Reshaping a minibinder against a CHRD domain-containing protein

The target is a CHRD domain-containing protein from Nitrososphaerota, and the sequence used here may be just one domain of it. The site spans the strand and loop residues from position 60 to 68, another stretch from 74 to 85, and a tyrosine at 34.

Target sequence: MLSQACQAKLSPPVSTPATGIAKFNVNPNGNIAYEIDGKNIKGIIGAHISLQNGTDLAQVFNPYVEINGKPEIPTGQVNGQISKGVITVNDLSGPVSGKNVTDLITLMKNNSAYVVVRTQAHENGEIQGVITPSNASAKQPI

Starting binder, 92 residues: MDLEDLLEAVELAEREGGVVPLEMEASADERTLTVLFADLRSPATITTEFELDDKRLTITVESSDGKTDIRRMAPNYGGSGLFFLEAIAAVQ

Predicted starting complex, target first:
């Protein structure tokens, strides 16, 4: 499968210095490998692949760290990797829950899926962007 | 997350954490990495175990003086090397 890349765009509020990029590759086994990187982003409380209306399709970052038995959410600034993992059928939620990973891939290739990184300051999303195929030089899905 | 990510965390600790790796051993399945460090701030040694499974990464840090720090996070958590640095600092 060809690799996919997307870029998260600034969303409300427009004054945030935060930026990021999410990259996706479909593995030979059909699952989705991903990496999300950010710059100048603080207080991340989650990241998801979502529909435009905000409905979550898959979680791609769980911010909790357990330190000596106590769960915490780190509040520091991130300049680098936010998360890196693999989406399997078990990670699917909302409209794609109980379906195949290929159903999520179809939404991603059809520009119907977004990456949203949420923070304490911007619970609806500090950075976000539409997922688009990366191997299409100037072409986009119809 | 994989063994390469864990080795990057060890490199960060050497660079910024005031420790020098003396011995390292990865398990055959590459899901456990054990590292013995010299502490540059004391005569102590620091033993670290990374344990990675499908559900989580566990970082266990123990100083020869008996201090410990244990951290657990999702295996897809980026920047785990910074949590390792904090765990080392907690036992120094």
């Amino acid at each position: 499968m060809l690799s996919q890349a997307c870029q998260a765009k600034l969303s409300p509020p427009v004054s945030t210095p935060a930026t990021g990029i999410a990259k996706f590759n479909v593995n030979p086994n059909g699952n989705i490998a991903y990496e999300i990187d950010g710059k100048n982003i603080k207080g991340i409380i989650g990241a998801h692949i979502s529909l435009q209306n905000g409905t979550d399709l898959a979680q791609v970052f769980n911010p909790y760290v357990e330190i000596n038995g106590k769960p915490e959410i780190p509040t520091g600034q991130v300049n680098g990797q936010i998360s890196k993992g693999v989406i399997t059928v078990n990670d699917l939620s909302g409209p794609v829950s109980g379906k195949n990973v290929t159903d999520l891939i179809t939404l991603m290739k059809n520009n119907s899926a977004y990456v949203v990184v949420r923070t304490q300051a911007h619970e609806n999303g500090e950075i976000q962007g539409v997922i688009t195929p990366s191997n299409a030089s100037a072409k986009q899905p119809i | 997350m994989d063994l390469e990510d864990l080795l990057e965390a060890v490199e960060l600790a050497e660079r910024e954490g005031g420790v020098v790796p003396l011995e390292m051993e990865a398990s055959a399945d590459e899901r456990t990495l054990t590292v013995l460090f010299a502490d540059l701030r004391s005569p102590a040694t620091i033993t670290t175990e990374f344990e990675l499974d499908d559900k989580r990464l566990t970082i266990t840090v123990e100083s020869s003086d008996g201090k410990t720090d244990i951290r657990r996070m999702a295996p897809n958590y980026g920047g785990s090397g910074l949590f390792f640095l904090e765990a080392i600092a907690a036992v120094q």

All structures and outcomes here are computed, so every statement about binding rests on calculation and none on experiment.

At the start, the binder's fifth strand runs alongside target residues Val65 to Asn68. The loop after it reaches target Tyr34, Phe61, Ile82 and Lys84, while the binder's second helix sets Phe83 against target Val65 and Pro74. Each variant is made from, and compared with, the parent sequence, meaning the best design so far.

What happens with Gly78Leu, in the binder's loop? Result: predicted binding is greatly reduced. Glycine forms a backbone hydrogen bond with target Ile82, whereas leucine only grazes Ile82 and Gln81. Binder Tyr77 also loses its hydrogen bond to the backbone of target Pro63. A bulky side chain probably keeps the loop from approaching closely.

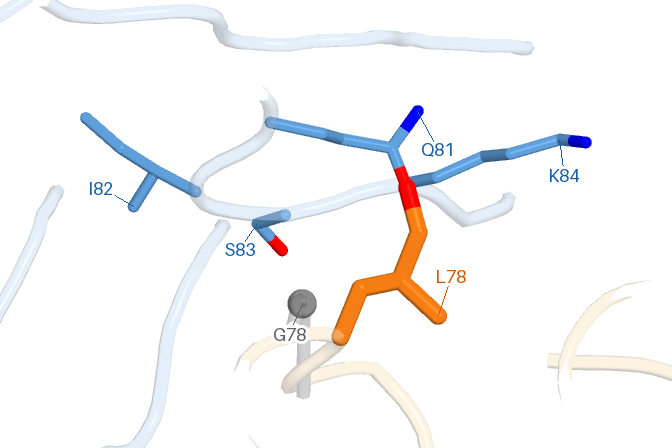
Gly78Leu near target Gln81, Ile82, Ser83 and Lys84, with the old side chain gray, the new one orange and target residues blue. In every panel, a dashed line is a polar contact in that particular model; the discussion ignores those that don't recur across predictions.

How does Asp69Ala, in the fifth strand, fare? Result: it is inferior by the score. The aspartate's hydrogen bond to target Asn68 disappears, alanine merely brushes target Glu66 and Ile67, and the binder adopts a different pose. A polar side chain may help position this end of the strand.

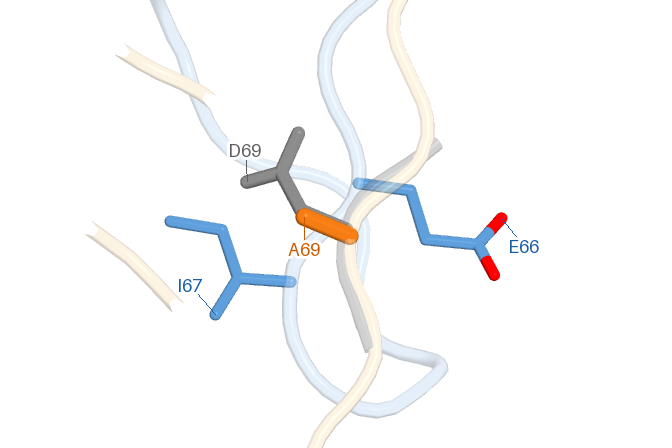
Asp69Ala near target Glu66 and Ile67, with the old binder laid onto the new pose.

What of Ala9Leu in the first helix, Ala26Pro in the first strand and Ile70Thr in the fifth? Result: the combination is expected to hurt. Positions 9 and 26 have no lasting target contact before or after, and Thr70 keeps the backbone bonding to target Asn68. Yet binder Met73 loses contact with target Val65, and Tyr77 its bond to target Pro63. Proline might disturb the first strand, but no single change can be blamed.

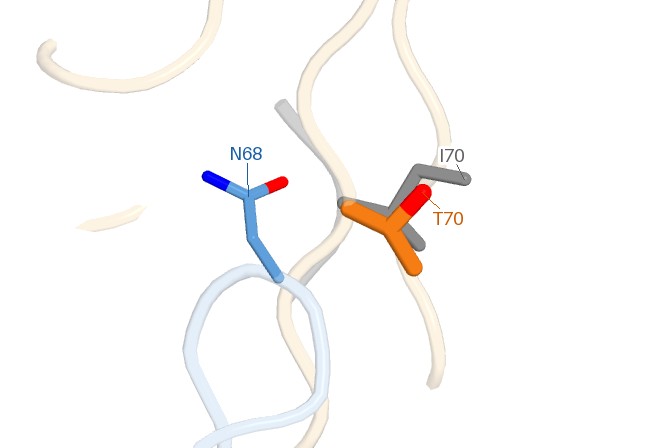
Ile70Thr beside target Asn68.

Suppose three neighbors in the fifth strand change together, as Ile70Met, Arg71Ala and Arg72Glu? Result: predicted affinity is much lower, and no reliable pose emerges. In the parent sequence, Ile70 bonds to target Asn68, Arg71 rests against target Ile67, and Arg72 forms a salt bridge with target Glu66. Shortening one arginine and setting like charges face to face at the other could both contribute.

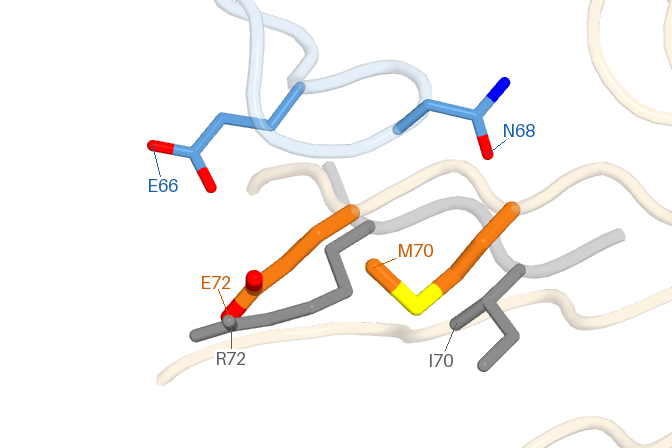
Arg72Glu and Ile70Met with target Glu66 and Asn68.

What follows from Asn76Gln and Gly78Ser in the loop, with Phe83Tyr in the second helix? Result: predicted binding is reduced. Asn76 hydrogen-bonds to target Tyr34 and to the backbones of Val60 and Lys84; the longer glutamine keeps none of these bonds. Ser78 contacts target Gln81 and bonds to Ile82, but without glycine's backbone pairing, and Tyr83 retains target Val65 while losing Pro74. The loss at 76 is a plausible cause, though it is not isolated.

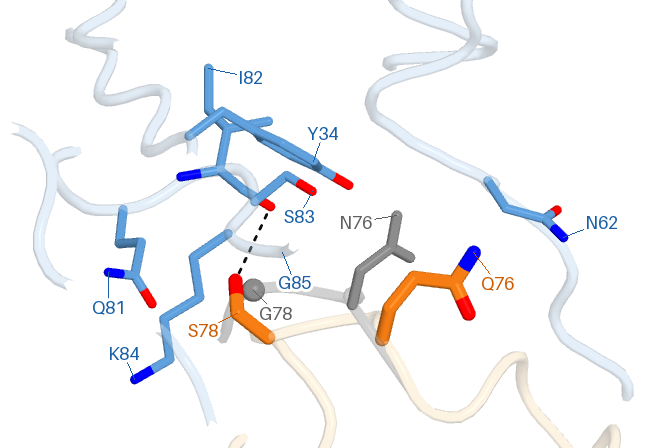
Asn76Gln and Gly78Ser among target Tyr34, Asn62 and Gln81 through Gly85.

Where does Ala74Thr, late in the fifth strand, lead? Result: it is predicted to be very harmful. Alanine hardly meets target Asn62, while threonine bonds to that residue's backbone and pairs with target Tyr64. Meanwhile, binder Asp69, Asn76 and Tyr77 lose hydrogen bonds to target Asn68, Val60 and Pro63, respectively. The new bonds seem to come at the cost of the surrounding fit.

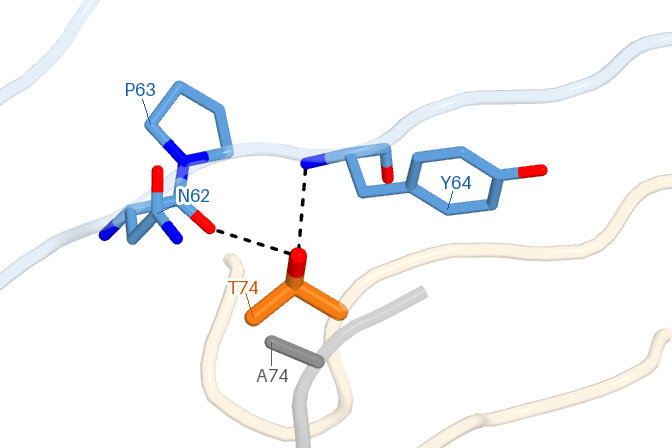
Ala74Thr with target Asn62, Pro63 and Tyr64.

And Leu52Val in the third strand, Thr68Glu in the fifth and Phe83Ser in the second helix? Result: the variant is far inferior by the score, with no dependable placement on the target. Leu52 has no steady target contact in the parent sequence, and Thr68 only skims target Asn68. Serine may be too small to cover target Val65 and Pro74, although the other changes could also unsettle the binder.

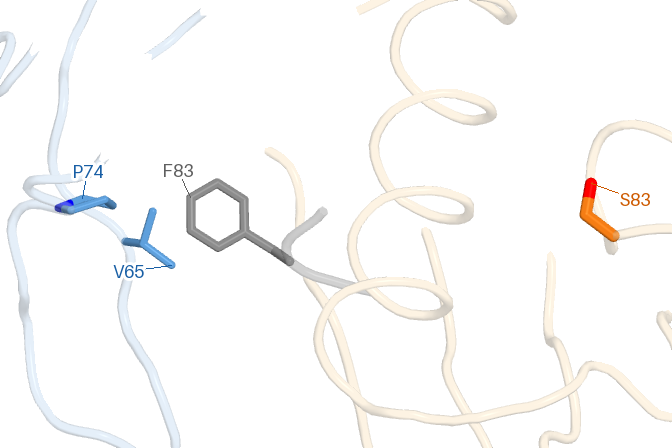
Phe83Ser near target Val65 and Pro74, with the variant laid onto the earlier design's pose.

How about Asp69Asn and Arg71Lys in the fifth strand, plus Pro75Glu in the loop? Result: predicted binding is essentially unchanged. The pose shifts, and none of the new residues keeps a steady contact, where their predecessors met target Asn68, Ile67 and, faintly, Lys84. The contacts do not explain the even outcome, and the parent sequence stays.

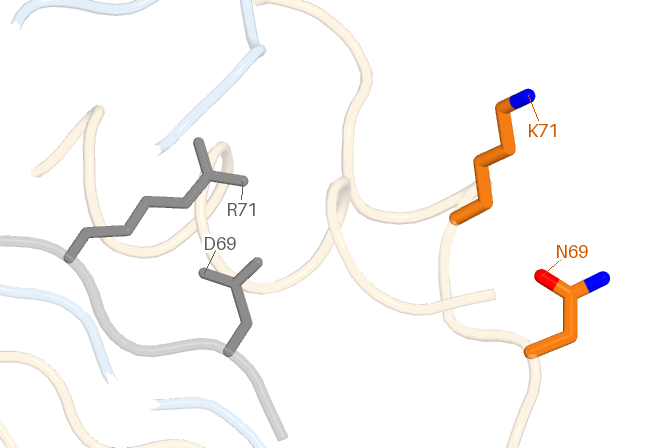
Asp69Asn and Arg71Lys, with the old binder laid onto the new pose and no target residue close enough to draw.

What does Arg72Lys do by itself in the same strand? Result: it is predicted to be harmless, though it is not adopted. Lysine preserves the backbone pairing and side-chain packing with target Glu66 but loses the salt bridge, which therefore appears dispensable.

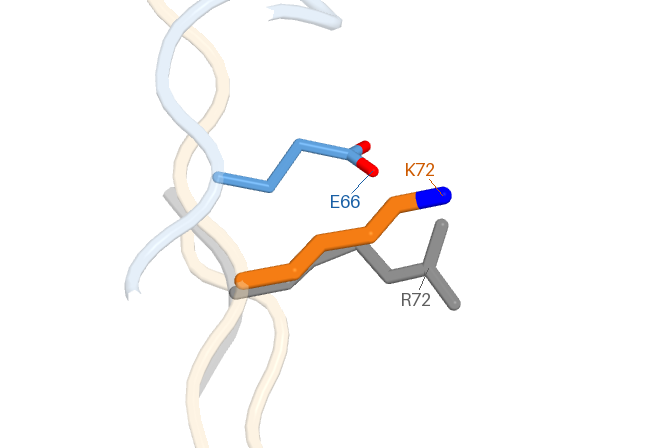
Arg72Lys beside target Glu66.

What if Ile70Thr and Met73Leu in the strand accompany Gly78Lys in the loop? Result: predicted affinity falls steeply, and the complex cannot be modelled with confidence. The original residues engage target Asn68, Val65 and Ile82, respectively. Given Gly78Leu, a large side chain at 78 is a reasonable suspect, but the other changes are not cleared.

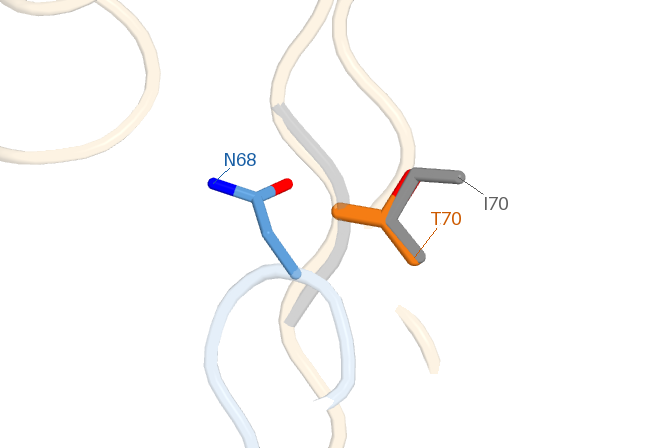
Ile70Thr near target Asn68, with the variant laid onto the earlier design's pose.

How do Asp69Glu in the strand, Gly78Ala in the loop and Phe83Val in the helix combine? Result: they are expected to hurt badly. Glu69 still bonds to target Asn68, but Ala78 trades the backbone bond with target Ile82 for contact with Gln81, and Val83 reaches target Val65 without Pro74. Binder Asn76 also loses its bonds to target Val60 and Lys84. Even a methyl group at 78 may displace the loop, though it is not tested alone.

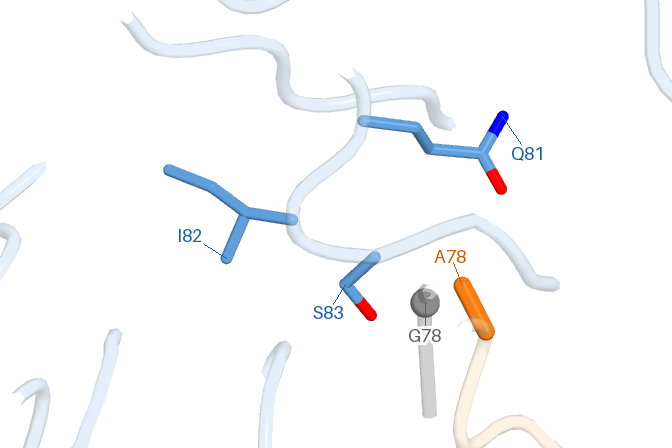
Gly78Ala near target Gln81, Ile82 and Ser83.

What about Phe83Leu alone, in the second helix? Result: predicted binding is improved, and this becomes the parent sequence. Leucine stays against target Val65 but gives up Pro74, and binder Tyr77 loses its bond to target Pro63. These losses do not explain the gain, but an aromatic ring appears unnecessary here.

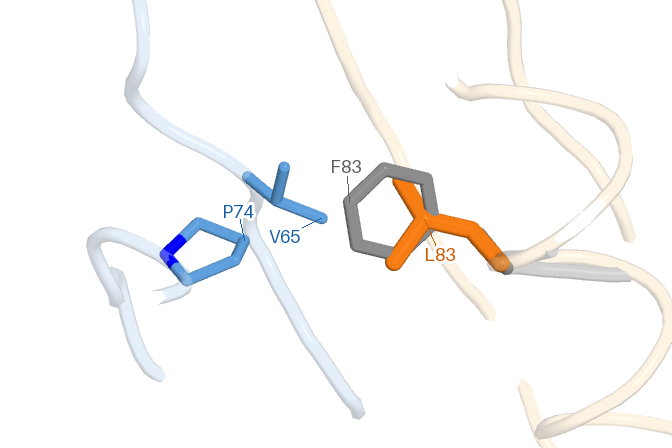
Phe83Leu with target Val65 and Pro74.

What comes of Asp69Asn in the strand with Gly79Pro in the loop? Result: predicted affinity is about the same, so neither change is kept. Position 69 now lies only loosely against target Ile67 and Asn68, with either side chain. Proline exchanges glycine's faint contact with target Gln81 for packing against Ile82, while binder Arg72 loses its packing against target Glu66, perhaps offsetting that addition.

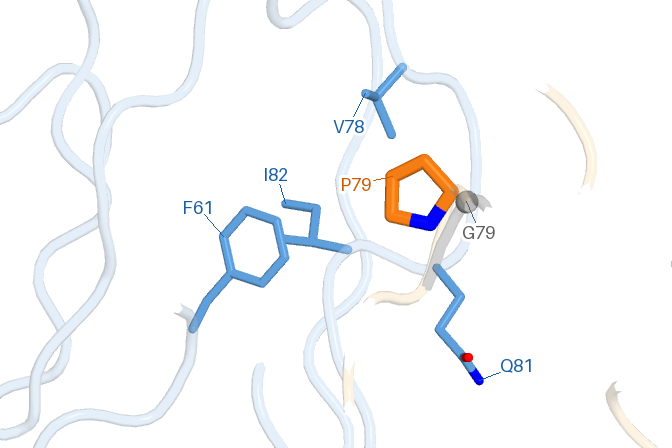
Gly79Pro among target Phe61, Val78, Gln81 and Ile82.

And if Asp69Asn instead joins Pro75Ser in the loop and Leu83Gln in the helix? Result: the variant is superior by the score, and all three changes are carried forward. Asn69 remains marginal to the interface, Ser75 grazes target Lys84 as proline does, and Gln83 lies against target Val65 as leucine does, presumably through its methylene groups. Such similar contacts leave the gain unexplained.

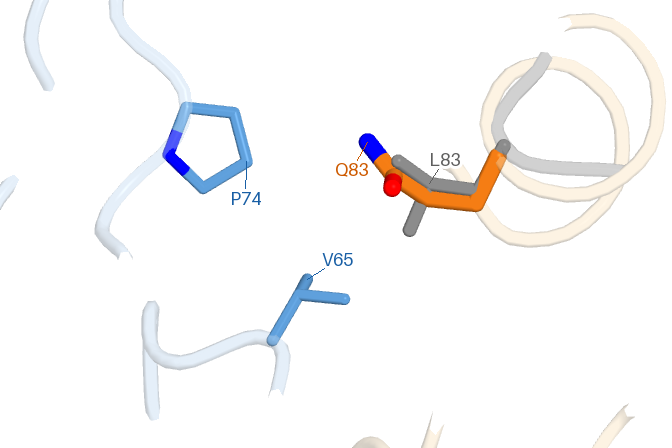
Leu83Gln with target Val65 and Pro74.

What happens when Ile70Thr in the strand is paired with Gly79Pro in the loop? Result: the pair is predicted to be helpful and enters the parent sequence. Thr70 preserves the bonding to target Asn68, which relies on the binder's backbone. Pro79 nestles against target Val78 and Ile82, where glycine only brushes Gln81, and binder Asn76 gains a backbone hydrogen bond to target Ser83. Proline may steady the loop while covering these hydrophobic residues, but its earlier neutral showing suggests that context matters.

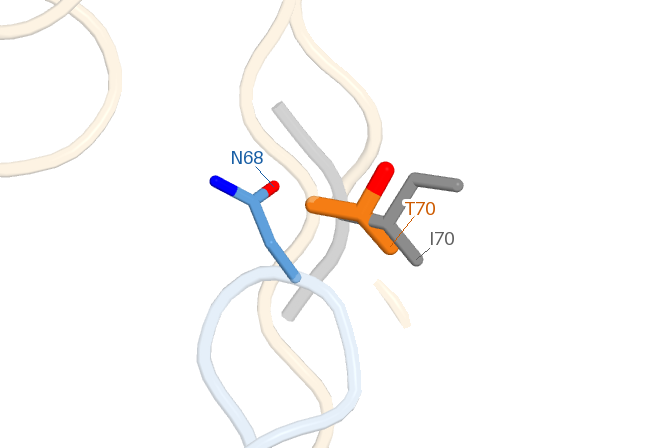
Ile70Thr next to target Asn68.

How do Arg72Tyr in the strand and Pro79Val in the loop fare? Result: predicted binding is sharply reduced. Tyr72 keeps the backbone bond to target Glu66 and adds packing there, but Val79 leaves target Val78 and Ile82 and scarcely reaches Gln81. Binder Arg71 loses contact with target Val65, although Asp5 gains a salt bridge with target Lys84. Losing proline's fit is a plausible cause, but tyrosine may share the blame.

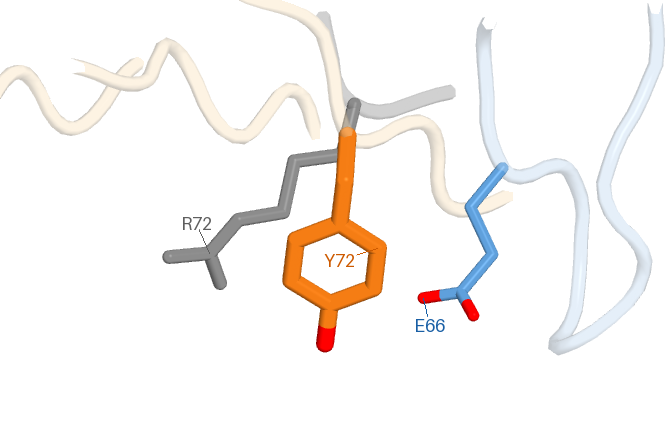
Arg72Tyr beside target Glu66.

The best design overall carries Asp69Asn, Ile70Thr, Pro75Ser, Gly79Pro and Phe83Gln. It is far superior to the start by the score, and its predicted interface is confident.

Final binder: MDLEDLLEAVELAEREGGVVPLEMEASADERTLTVLFADLRSPATITTEFELDDKRLTITVESSDGKTNTRRMASNYGPSGLQFLEAIAAVQ

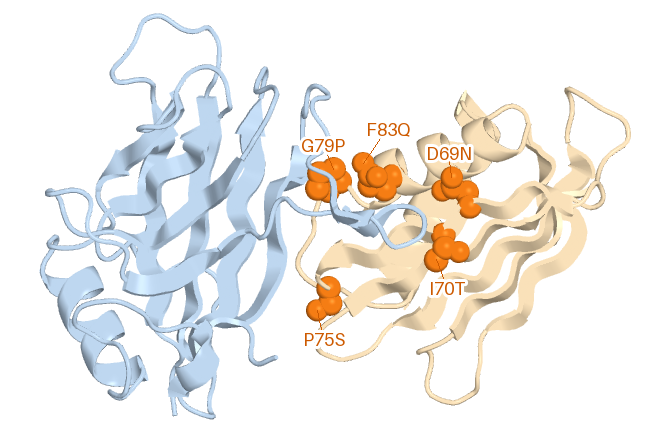
The whole final complex, with the target pale blue, the binder pale orange and side chains that differ from the start as orange spheres.

The predictions favor a binder strand that pairs through its backbone at 70 and 72 with target Asn68 and Glu66, with Arg71 and Met73 covering target Val65 and Arg71 also reaching Ile67. Arginine or lysine serves at 72. In the loop, they favor Asn76 for hydrogen bonds to target Tyr34, Ser83 and Lys84, and the ring of Tyr77 against target Phe61, Pro63 and Val65. Gly78 lets the backbone meet target Ile82, and Pro79 covers target Val78 and Ile82. At binder position 83, a medium-sized leucine or glutamine suits target Val65, with glutamine also reaching Pro74 in the final model.

The predictions argue against alanine at 69, threonine at 74 and bulk at 78. Less certainly, because these changes come in groups, they discourage any side chain at 78, a longer one at 76, glutamate or tyrosine at 72, valine at 79, and serine, valine or tyrosine at 83.